User: The target is a bacterial DUF4253 domain-containing protein.

Target sequence: MINLEVIKHYQTNGINCDVTTKDVINKLQDWDRRFGVTISDVEHDQVTVYFQTLPDNLQELAIEIYDFCPDVIDQGYGCMDDMLSMMSESSQEINEEIRALLEGVDMDNPDFGLQILANVLKIEQKVSLWWD

Starting nanobody, numbered sequentially along the chain: QVQLVESGGGLVQAGGSLRLSCAASGSNSSYSIMGWYRQAPGKQRELVAAIFRGGFTIYADSVKGRFTLSRDNAKNTVYLQMNSLKPEDTAVYYCNVRKEDQYWGQGTQVTVSS

In silico complex, binder last:
Amino acid sequence: MINLEVIKHYQTNGINCDVTTKDVINKLQDWDRRFGVTISDVEHDQVTVYFQTLPDNLQELAIEIYDFCPDVIDQGYGCMDDMLSMMSESSQEINEEIRALLEGVDMDNPDFGLQILANVLKIEQKVSLWWD
Amino acid sequence: QVQLVESGGGLVQAGGSLRLSCAASGSNSSYSIMGWYRQAPGKQRELVAAIFRGGFTIYADSVKGRFTLSRDNAKNTVYLQMNSLKPEDTAVYYCNVRKEDQYWGQGTQVTVSS
């Protein structure tokens, strides 16, 4: 059973995105039942979630995460094209960590951010959630 | 109108540390990506490090393990902690922030002496 006292202490929420502290608690309890989770880096508008197990269909989990916390894509992995452009402008090579995140990703697909998130889940088994 | 205020540069001995900061002011308080580029004399500008709003960071290979980028979203400020500085880190360091458009700071000089 996950201990969410730290979420209650910080009143962690994304109220500007209509996500209440209760919504956060309910989602984390649901993920704990389904996958086994632990959390870290908890603040008023932020939490990092670690998954003990992952589903076979990581794309579906990525979409679920996006629906709950749009900023993971809209202000996060959906901006990876800008990051790659920054590196190209500086004549910097893509390093091994970035190559792993881009495995099988079609950067011309408008949903590339979700594809990257699926890879992050596979590689790191975690996601940092934040609401602006 | 976005204005970036950079600070923390200067002269330091090799092996030393500096902490750069860049505070963004203006009409937009929410940037997807904040980071630092640098440019040494006679060289092209290169990306040093960039951080997404959620904390995901990218570092140039030449600084990985020595530099740490962080951001304070409430202050719209990005920090670059530079440890174990080397003479080849000598450059003008430029703050860069992005959302739909990108904005650049005026640059701050970092000089690492032998």
């Amino acid at each position: 059973m996950i201990n969410l006292e730290v979420i209650k202490h910080y009143q962690t929420n994304g109220i500007n995105c209509d996500v209440t502290t209760k919504d956060v608690i309910n989602k984390l309890q649901d993920w704990d039942r389904r996958f086994g989770v632990t959390i870290s880096d908890v603040e008023h508008d932020q939490v990092t979630v670690y998954f003990q197990t992952l589903p076979d269909n990581l794309q579906e989990l990525a979409i679920e995460i996006y629906d709950f916390c749009p900023d993971v894509i809209d202000q996060g992995y959906g901006c990876m094209d800008d990051m790659l452009s920054m590196m190209s402008e500086s004549s910097q090579e893509i390093n091994e960590e970035i190559r792993a995140l881009l495995e099988g990703v079609d950067m011309d697909n408008p949903d590339f951010g979700l594809q990257i998130l699926a890879n992050v889940l596979k590689i790191e088994q975690k996601v940092s959630l934040w609401w602006d | 109108q976005v204005q970036l205020v950079e600070s923390g540069g200067g002269l330091v001995q090799a092996g030393g540390s500096l902490r750069l900061s860049c505070a963004a002011s203006g009409s937009n308080s929410s940037y997807s990506i904040m980071g630092w580029y640098r440019q040494a004399p006679g060289k092209q500008r290169e990306l040093v490090a960039a951080i997404f709003r959620g904390g995901f960071t990218i570092y140039a290979d030449s600084v990985k393990g020595r530099f740490t980028l962080s951001r304070d979203n409430a202050k719209n400020t990005v920090y670059l902690q530079m440890n174990s500085l080397k003479p080849e880190d000598t450059a003008v360091y430029y703050c860069n922030v992005r959302k739909e458009d990108q904005y650049w700071g005026q640059g701050t000089q970092v000089t690492v002496s032998s």

All structures and binding outcomes here come from computational prediction, and none is measured in an experiment.

The first round combines S32→R in the binder's CDR1, G54→Y in CDR2 and R98→L in CDR3. What happens?

Model: S32 starts out hydrogen-bonded to target Q75, G54 grazes target S128 and W130, and R98 rests against target M86. Together the mutations are predicted to impair binding, so the starting sequence remains the working design. The variant cannot be placed reliably on the target. Two small residues becoming bulky may crowd the interface, but no single mutation can be blamed.

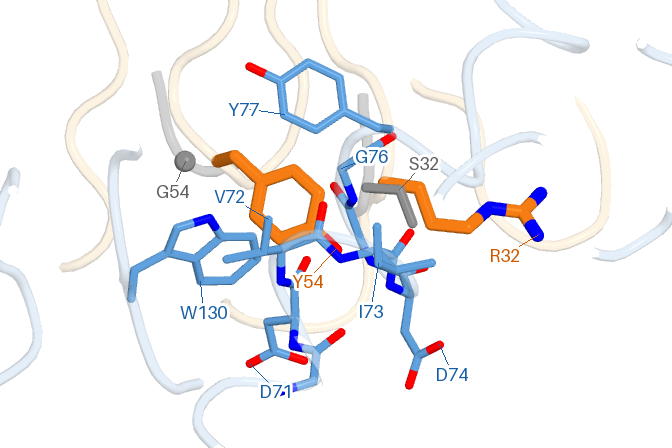
S32→R and G54→Y are laid onto the earlier pose near target Q75, G76, Y77 and W130, with old side chains gray, new ones orange and target residues blue. Dashes in these pictures mark polar contacts in a single prediction; the text follows the consensus of the predictions, so the two can differ.

User: What about S30→H in CDR1?

Model: S30 forms a hydrogen bond with target D132. Predicted binding is essentially unchanged, and the mutation is not kept. Histidine only brushes target Q75 and D132, which suggests that the serine's hydrogen bond contributes little.

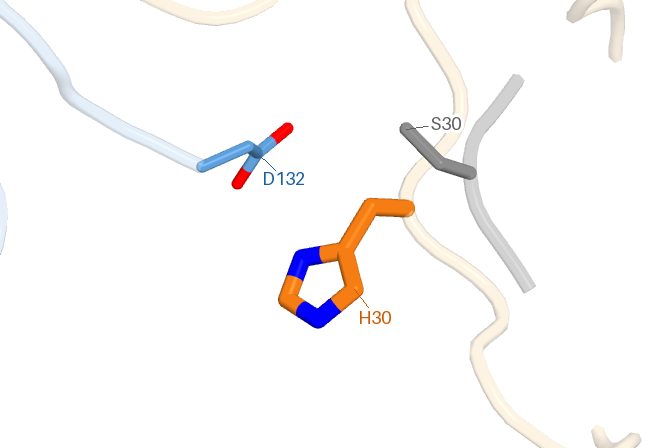
S30→H is shown beside target D132.

User: And S30→D together with K99→L in CDR3?

Model: S30 has that bond to target D132, while K99 lightly touches target Q75. The pair makes no appreciable difference to predicted binding, so the working design stays. D30 sits against target D132, bringing two negative charges together, L99 has no consistent partner, and binder R98 loses target M86. Tolerance of even a like charge suggests that position 30 is peripheral.

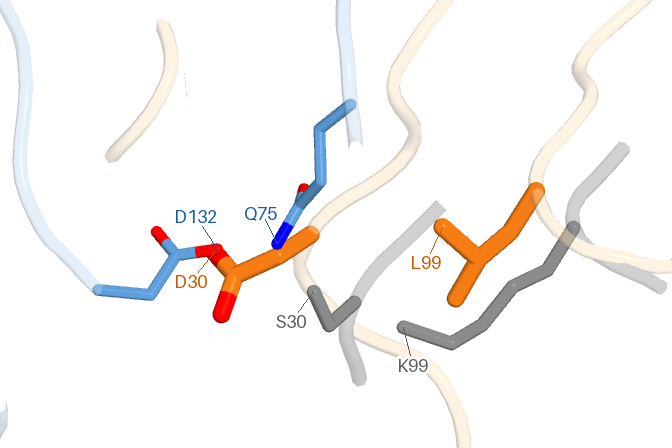
S30→D and K99→L appear with target Q75 and D132.

User: How does G54→S fare in CDR2?

Model: G54 lies just within reach of target S128 and W130. Serine is predicted to impair binding and is dropped. No dependable binding arrangement emerges. Glycine may be needed because space is tight or because the loop takes a backbone shape that other residues resist. Either would fit the first round, which includes tyrosine here.

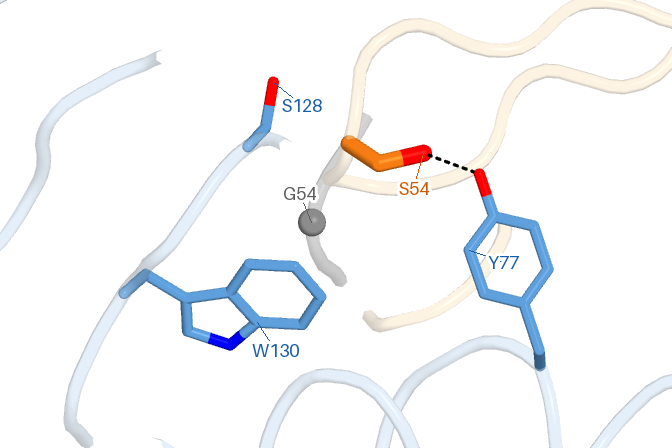
G54→S is shown near target Y77, S128 and W130.

User: What does R98→I do in CDR3?

Model: R98 lies against target M86. This mutation is predicted to improve binding greatly, and the variant becomes the working design. Binder I98 contacts target D82, M83 and M86. Elsewhere, binder S32 gains a hydrogen bond to the backbone of target Q75 and a contact with target C79, and binder F56 reaches target V120. Binder Q44 loses its bond to target S91, and binder A50 leaves target M83.

A compact hydrophobic side chain probably suits this methionine-rich helical surface better than a long, charged one. Leucine here in the first round comes with two other mutations, which could mask any benefit.

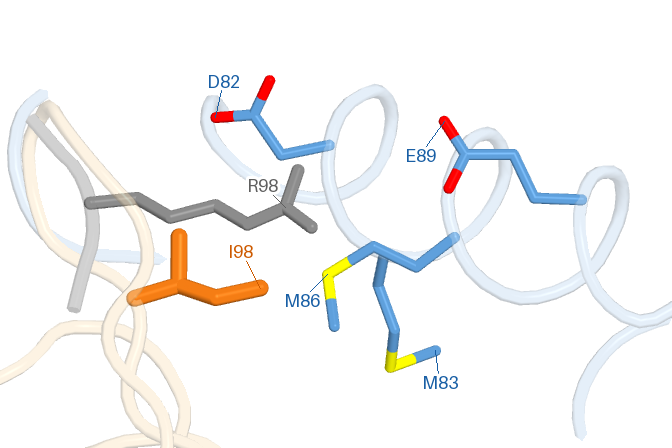
R98→I is shown with target D82, M83, M86 and E89.

User: Staying in CDR3, what about E100→R?

Model: E100 makes only glancing contact with target D82. Arginine is predicted to impair binding, so glutamate stays. Although a positive charge near an aspartate looks attractive, R100 finds no lasting partner, and binder I98 loses target M86. The mutation may disturb how the loop sits without gaining a salt bridge in return.

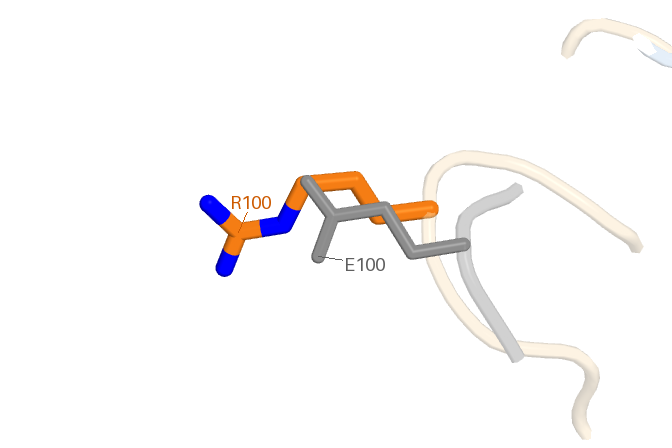
E100→R is shown with no target residue close enough to draw.

User: How does N96→T, in the same loop, turn out?

Model: N96 leans on target M86. The change is predicted to impair binding and is set aside. Threonine makes no stable contact with the target. Binder A50 regains target M83, but binder F56 loses target V120 and E124, and binder Y59 loses a backbone hydrogen bond to target E97. These distant effects suggest that a branched residue here shifts the seating of the whole nanobody.

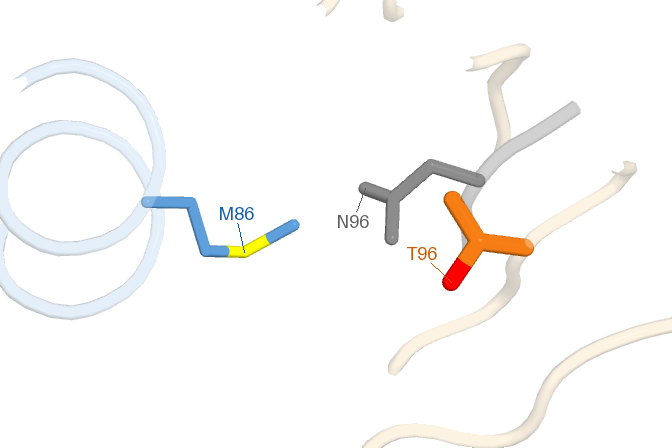
N96→T appears beside target M86.

User: What happens with Y59→T in CDR2?

Model: Y59 uses its backbone to hydrogen-bond with target N95 and E97. Threonine is predicted to impair binding, and tyrosine is retained. T59 makes the same bonds, so the contacts do not explain the result. The ring may help support the nanobody's own structure.

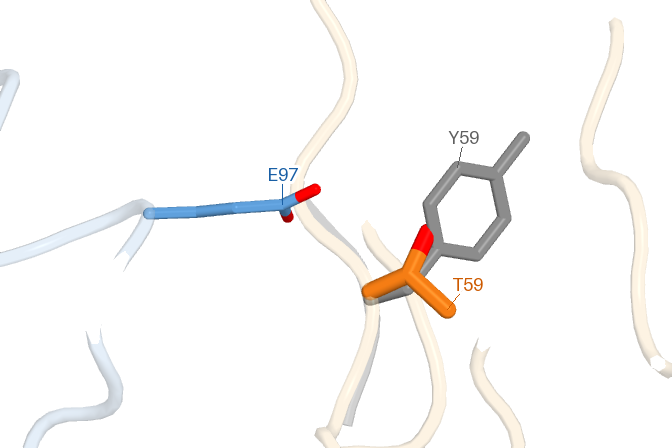
Y59→T is shown near target E97.

User: This round combines N28→S and I33→L in CDR1 with F56→L in CDR2. What is the result?

Model: N28 has no regular target contact, I33 touches target C79 and M83, and F56 spreads across target Y77, L101, V120, I123 and E124. The combination is predicted to improve binding, and all three mutations join R98→I in the working design.

S28 still has no partner, L33 touches target M83, and L56 keeps target Y77 and L101. New contacts form between binder L47 and target M83, binder I58 and target L101, and binder D61 and target N95, while binder I98 loses target M86. A smaller residue at 56 may let its neighbors settle closer, but the credit cannot be divided among the mutations.

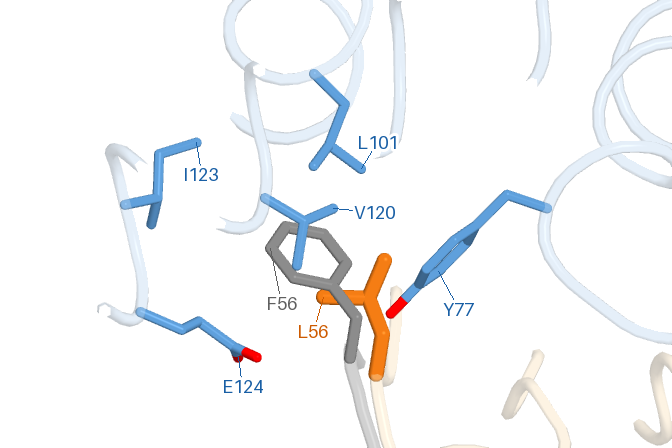
F56→L is shown among target Y77, L101, V120, I123 and E124.

User: What about I58→V in CDR2?

Model: I58 nestles against the target's M83, I98 and L101. Valine is predicted to impair binding severely and is rejected. Of those partners it keeps only target I98. Binder L47 also loses target M83 and binder D61 loses target N95, although binder Q44 regains its bond to target S91. Valine is just one carbon smaller, so isoleucine's extra reach appears important for bridging this hydrophobic patch.

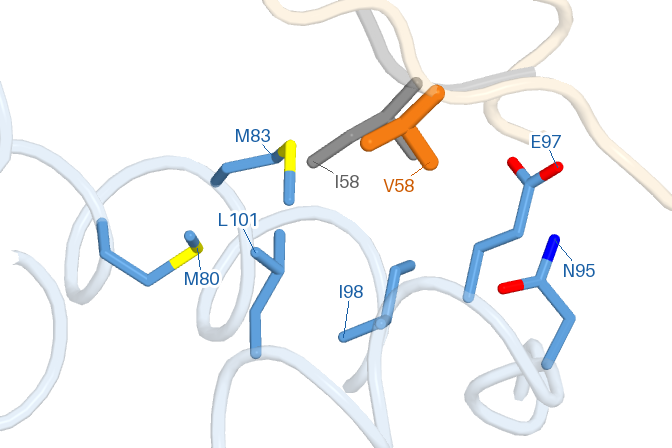
I58→V is shown with target M80, M83, I98 and L101.

User: And F52→Y, L56→F and I58→V together, all in CDR2?

Model: F52 covers target G76, Y77 and M80, L56 meets target Y77 and L101, and I58 spans target M83, I98 and L101. This set is predicted to impair binding sharply, leaving the working design as it is. The variant's position is too uncertain to read contacts from. I58→V is costly by itself and could account for much of the loss, so the effect of adding a hydroxyl at 52 remains unresolved.

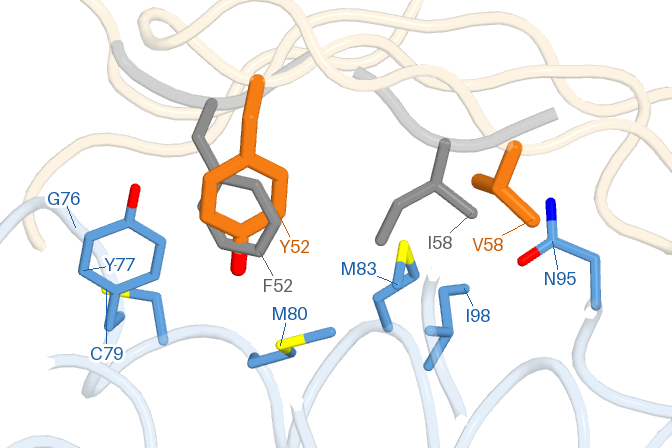
F52→Y and I58→V appear with target G76, Y77, M80, M83 and I98.

User: What does L56→V do alone?

Model: L56 sits against target Y77 and L101. Shortening it is predicted to impair binding, so leucine stays. Valine keeps both partners and adds target V120, while binder D61 loses target N95. Touching more residues need not mean a better fit, and valine's branching next to the backbone may seat this part of CDR2 less well.

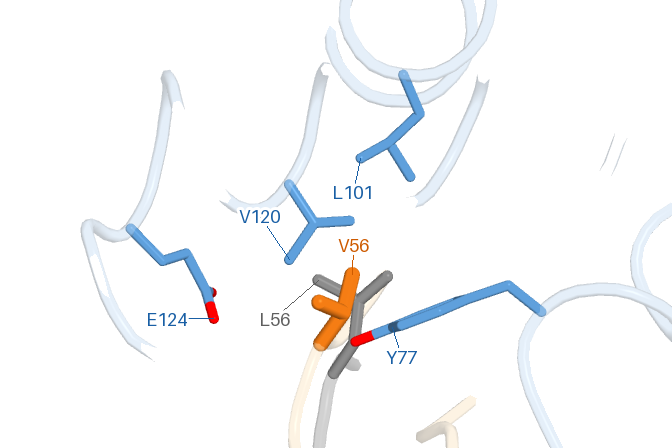
L56→V is shown with target Y77, L101, V120 and E124.

User: How about Q102→N in CDR3?

Model: Q102 contacts target M86. Predicted binding holds about level, and the mutation is not adopted in this round. Asparagine reaches the same methionine, so the shorter amide seems to do much the same job.

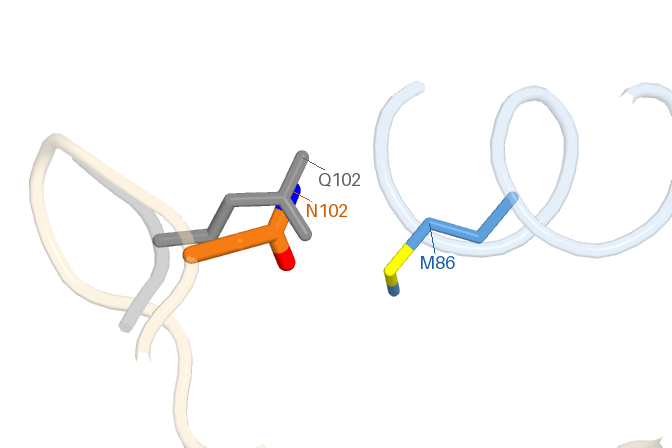
Q102→N appears next to target M86.

User: What comes of S29→Y and S32→N in CDR1, with L56→F in CDR2?

Model: S29 has no settled partner. S32 bonds to the backbone of target Q75 and fits against target Q75 and C79, while L56 touches target Y77 and L101. The trio is predicted to impair binding greatly, and none is carried forward.

Y29 reaches target D132, N32 keeps serine's contacts and adds target G76, and F56 touches target L101 and E124 but not Y77. Binder R53 gains a hydrogen bond to target Q46, whereas binder D61 and N96 lose target N95 and M86, respectively. Extra bulk at 32 or 56 may displace the binder, though the individual effects are not separated.

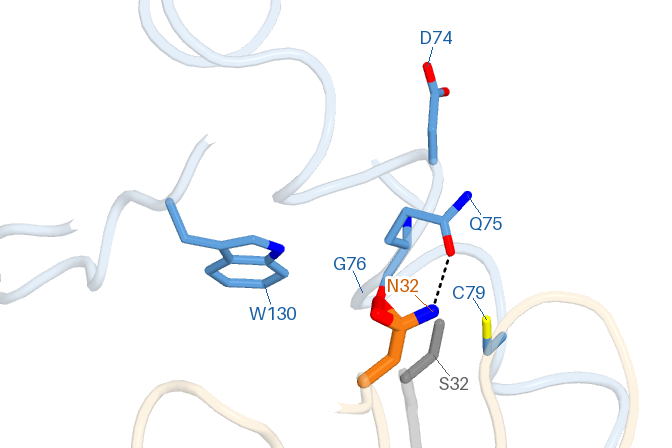
S32→N is shown near target Q75, G76, C79 and W130.

User: And S32→T in CDR1 with I98→M in the binder's CDR3?

Model: S32 lies against target Q75 and C79, and binder I98 at this stage rests on target D82. The two mutations are predicted to impair binding by a wide margin and are discarded. T32 keeps the bond to the backbone of target Q75 and adds target G76, and M98 still touches target D82. Farther away, binder L47 loses target M83, binder I58 loses target L101, and binder D61 loses target N95.

Both threonine and asparagine at 32 reach target G76 in variants that fare poorly, hinting that space beside this helix is limited. The longer, more flexible methionine could also be responsible.

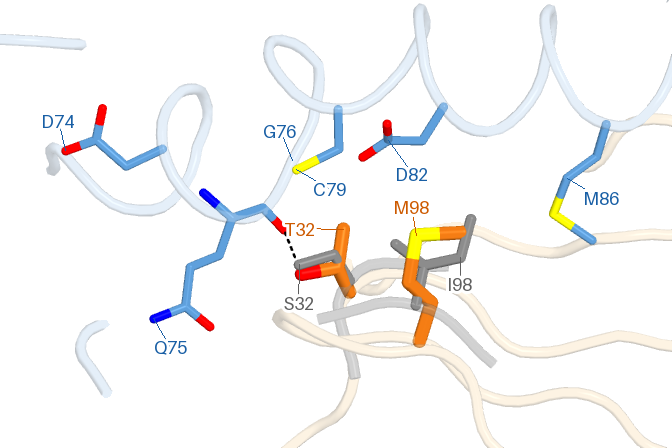
S32→T and I98→M are shown with target Q75, G76, C79, D82 and M86.

User: What does T57→I do in CDR2?

Model: T57 only skims target E97. Isoleucine is predicted to leave binding about the same, so threonine remains. I57 has no persistent target contact, suggesting that this side chain, unlike its neighbors, points away from the hydrophobic patch.

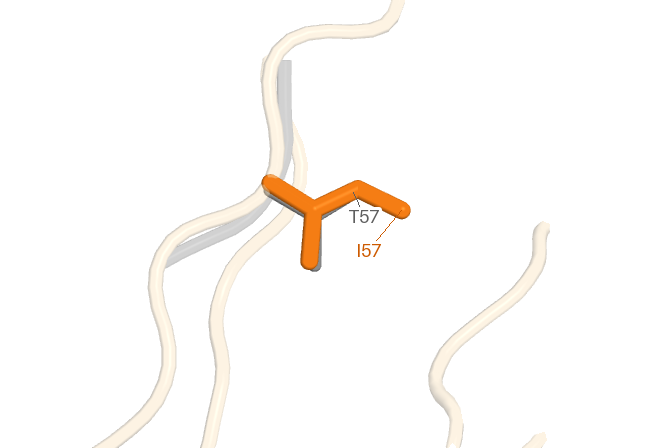
T57→I is shown with no target residue near enough to include.

User: What about Y31→F in CDR1 paired with Q102→N in CDR3?

Model: Y31 makes no sustained contact with the target, and Q102 touches target M86. The pair is predicted to improve binding, and both enter the working design. F31 likewise has no regular partner, and N102 keeps target M86. Since Q102→N alone is neutral on the same background, the gain seems to need Y31→F, by itself or in combination. The contacts at these positions do not explain why.

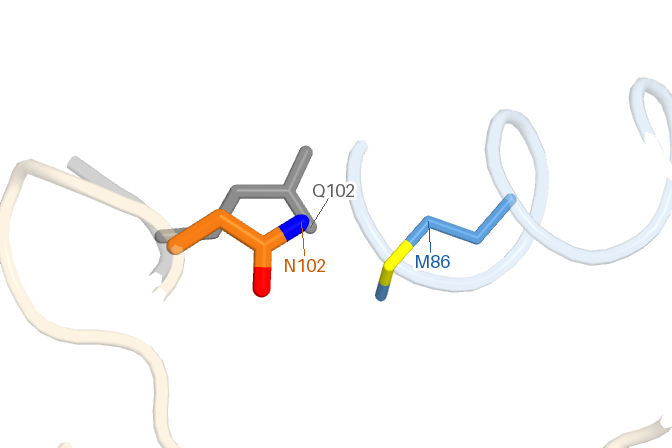
Q102→N is shown beside target M86.

User: Which design is best overall?

Model: It is the working design carrying N28→S, Y31→F, I33→L, F56→L, R98→I and Q102→N. Together these are predicted to improve binding greatly over the start, and the interface is modelled with confidence.

Final sequence: QVQLVESGGGLVQAGGSLRLSCAASGSSSSFSLMGWYRQAPGKQRELVAAIFRGGLTIYADSVKGRFTLSRDNAKNTVYLQMNSLKPEDTAVYYCNVIKEDNYWGQGTQVTVSS

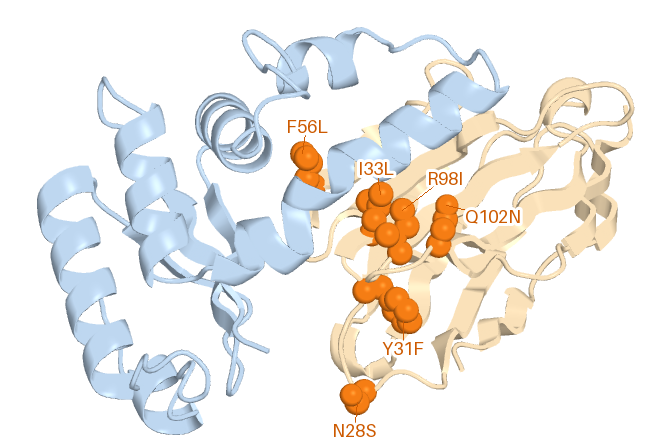
The whole final complex shows the target in pale blue and the binder in pale orange, with side chains that differ from the start as orange spheres.

User: What does this target want from a binder?

Model: The predictions favor closely sized hydrophobic side chains against the target's helices. The clearest cases are isoleucine at binder position 98, near target D82, M83 and M86, and isoleucine at 58, bridging target M83, I98 and L101. Leucine at 56 suits target Y77 and L101. Around them, binder F52 covers target G76, Y77, C79 and M80, binder L33 and L47 meet target M83, and binder Y37, N102 and W104 gather around target M86.

Polar contacts complete the modelled interface. Binder S32 bonds to the backbone of target Q75, binder R53 bonds to target Q46, binder D61 bonds to target N95, and binder K64 forms a salt bridge with target E97. Glycine is favored at binder position 54, where its backbone bonds to target S128.

In the binder, the predictions argue against valine at 56 or 58, arginine at 98 or 100, threonine at 59 or 96, and serine at 54. Enlarging S32 also looks unfavorable, though that evidence comes only from combined mutations. Positions 30 and 57 tolerate the changes tried but offer no predicted gain.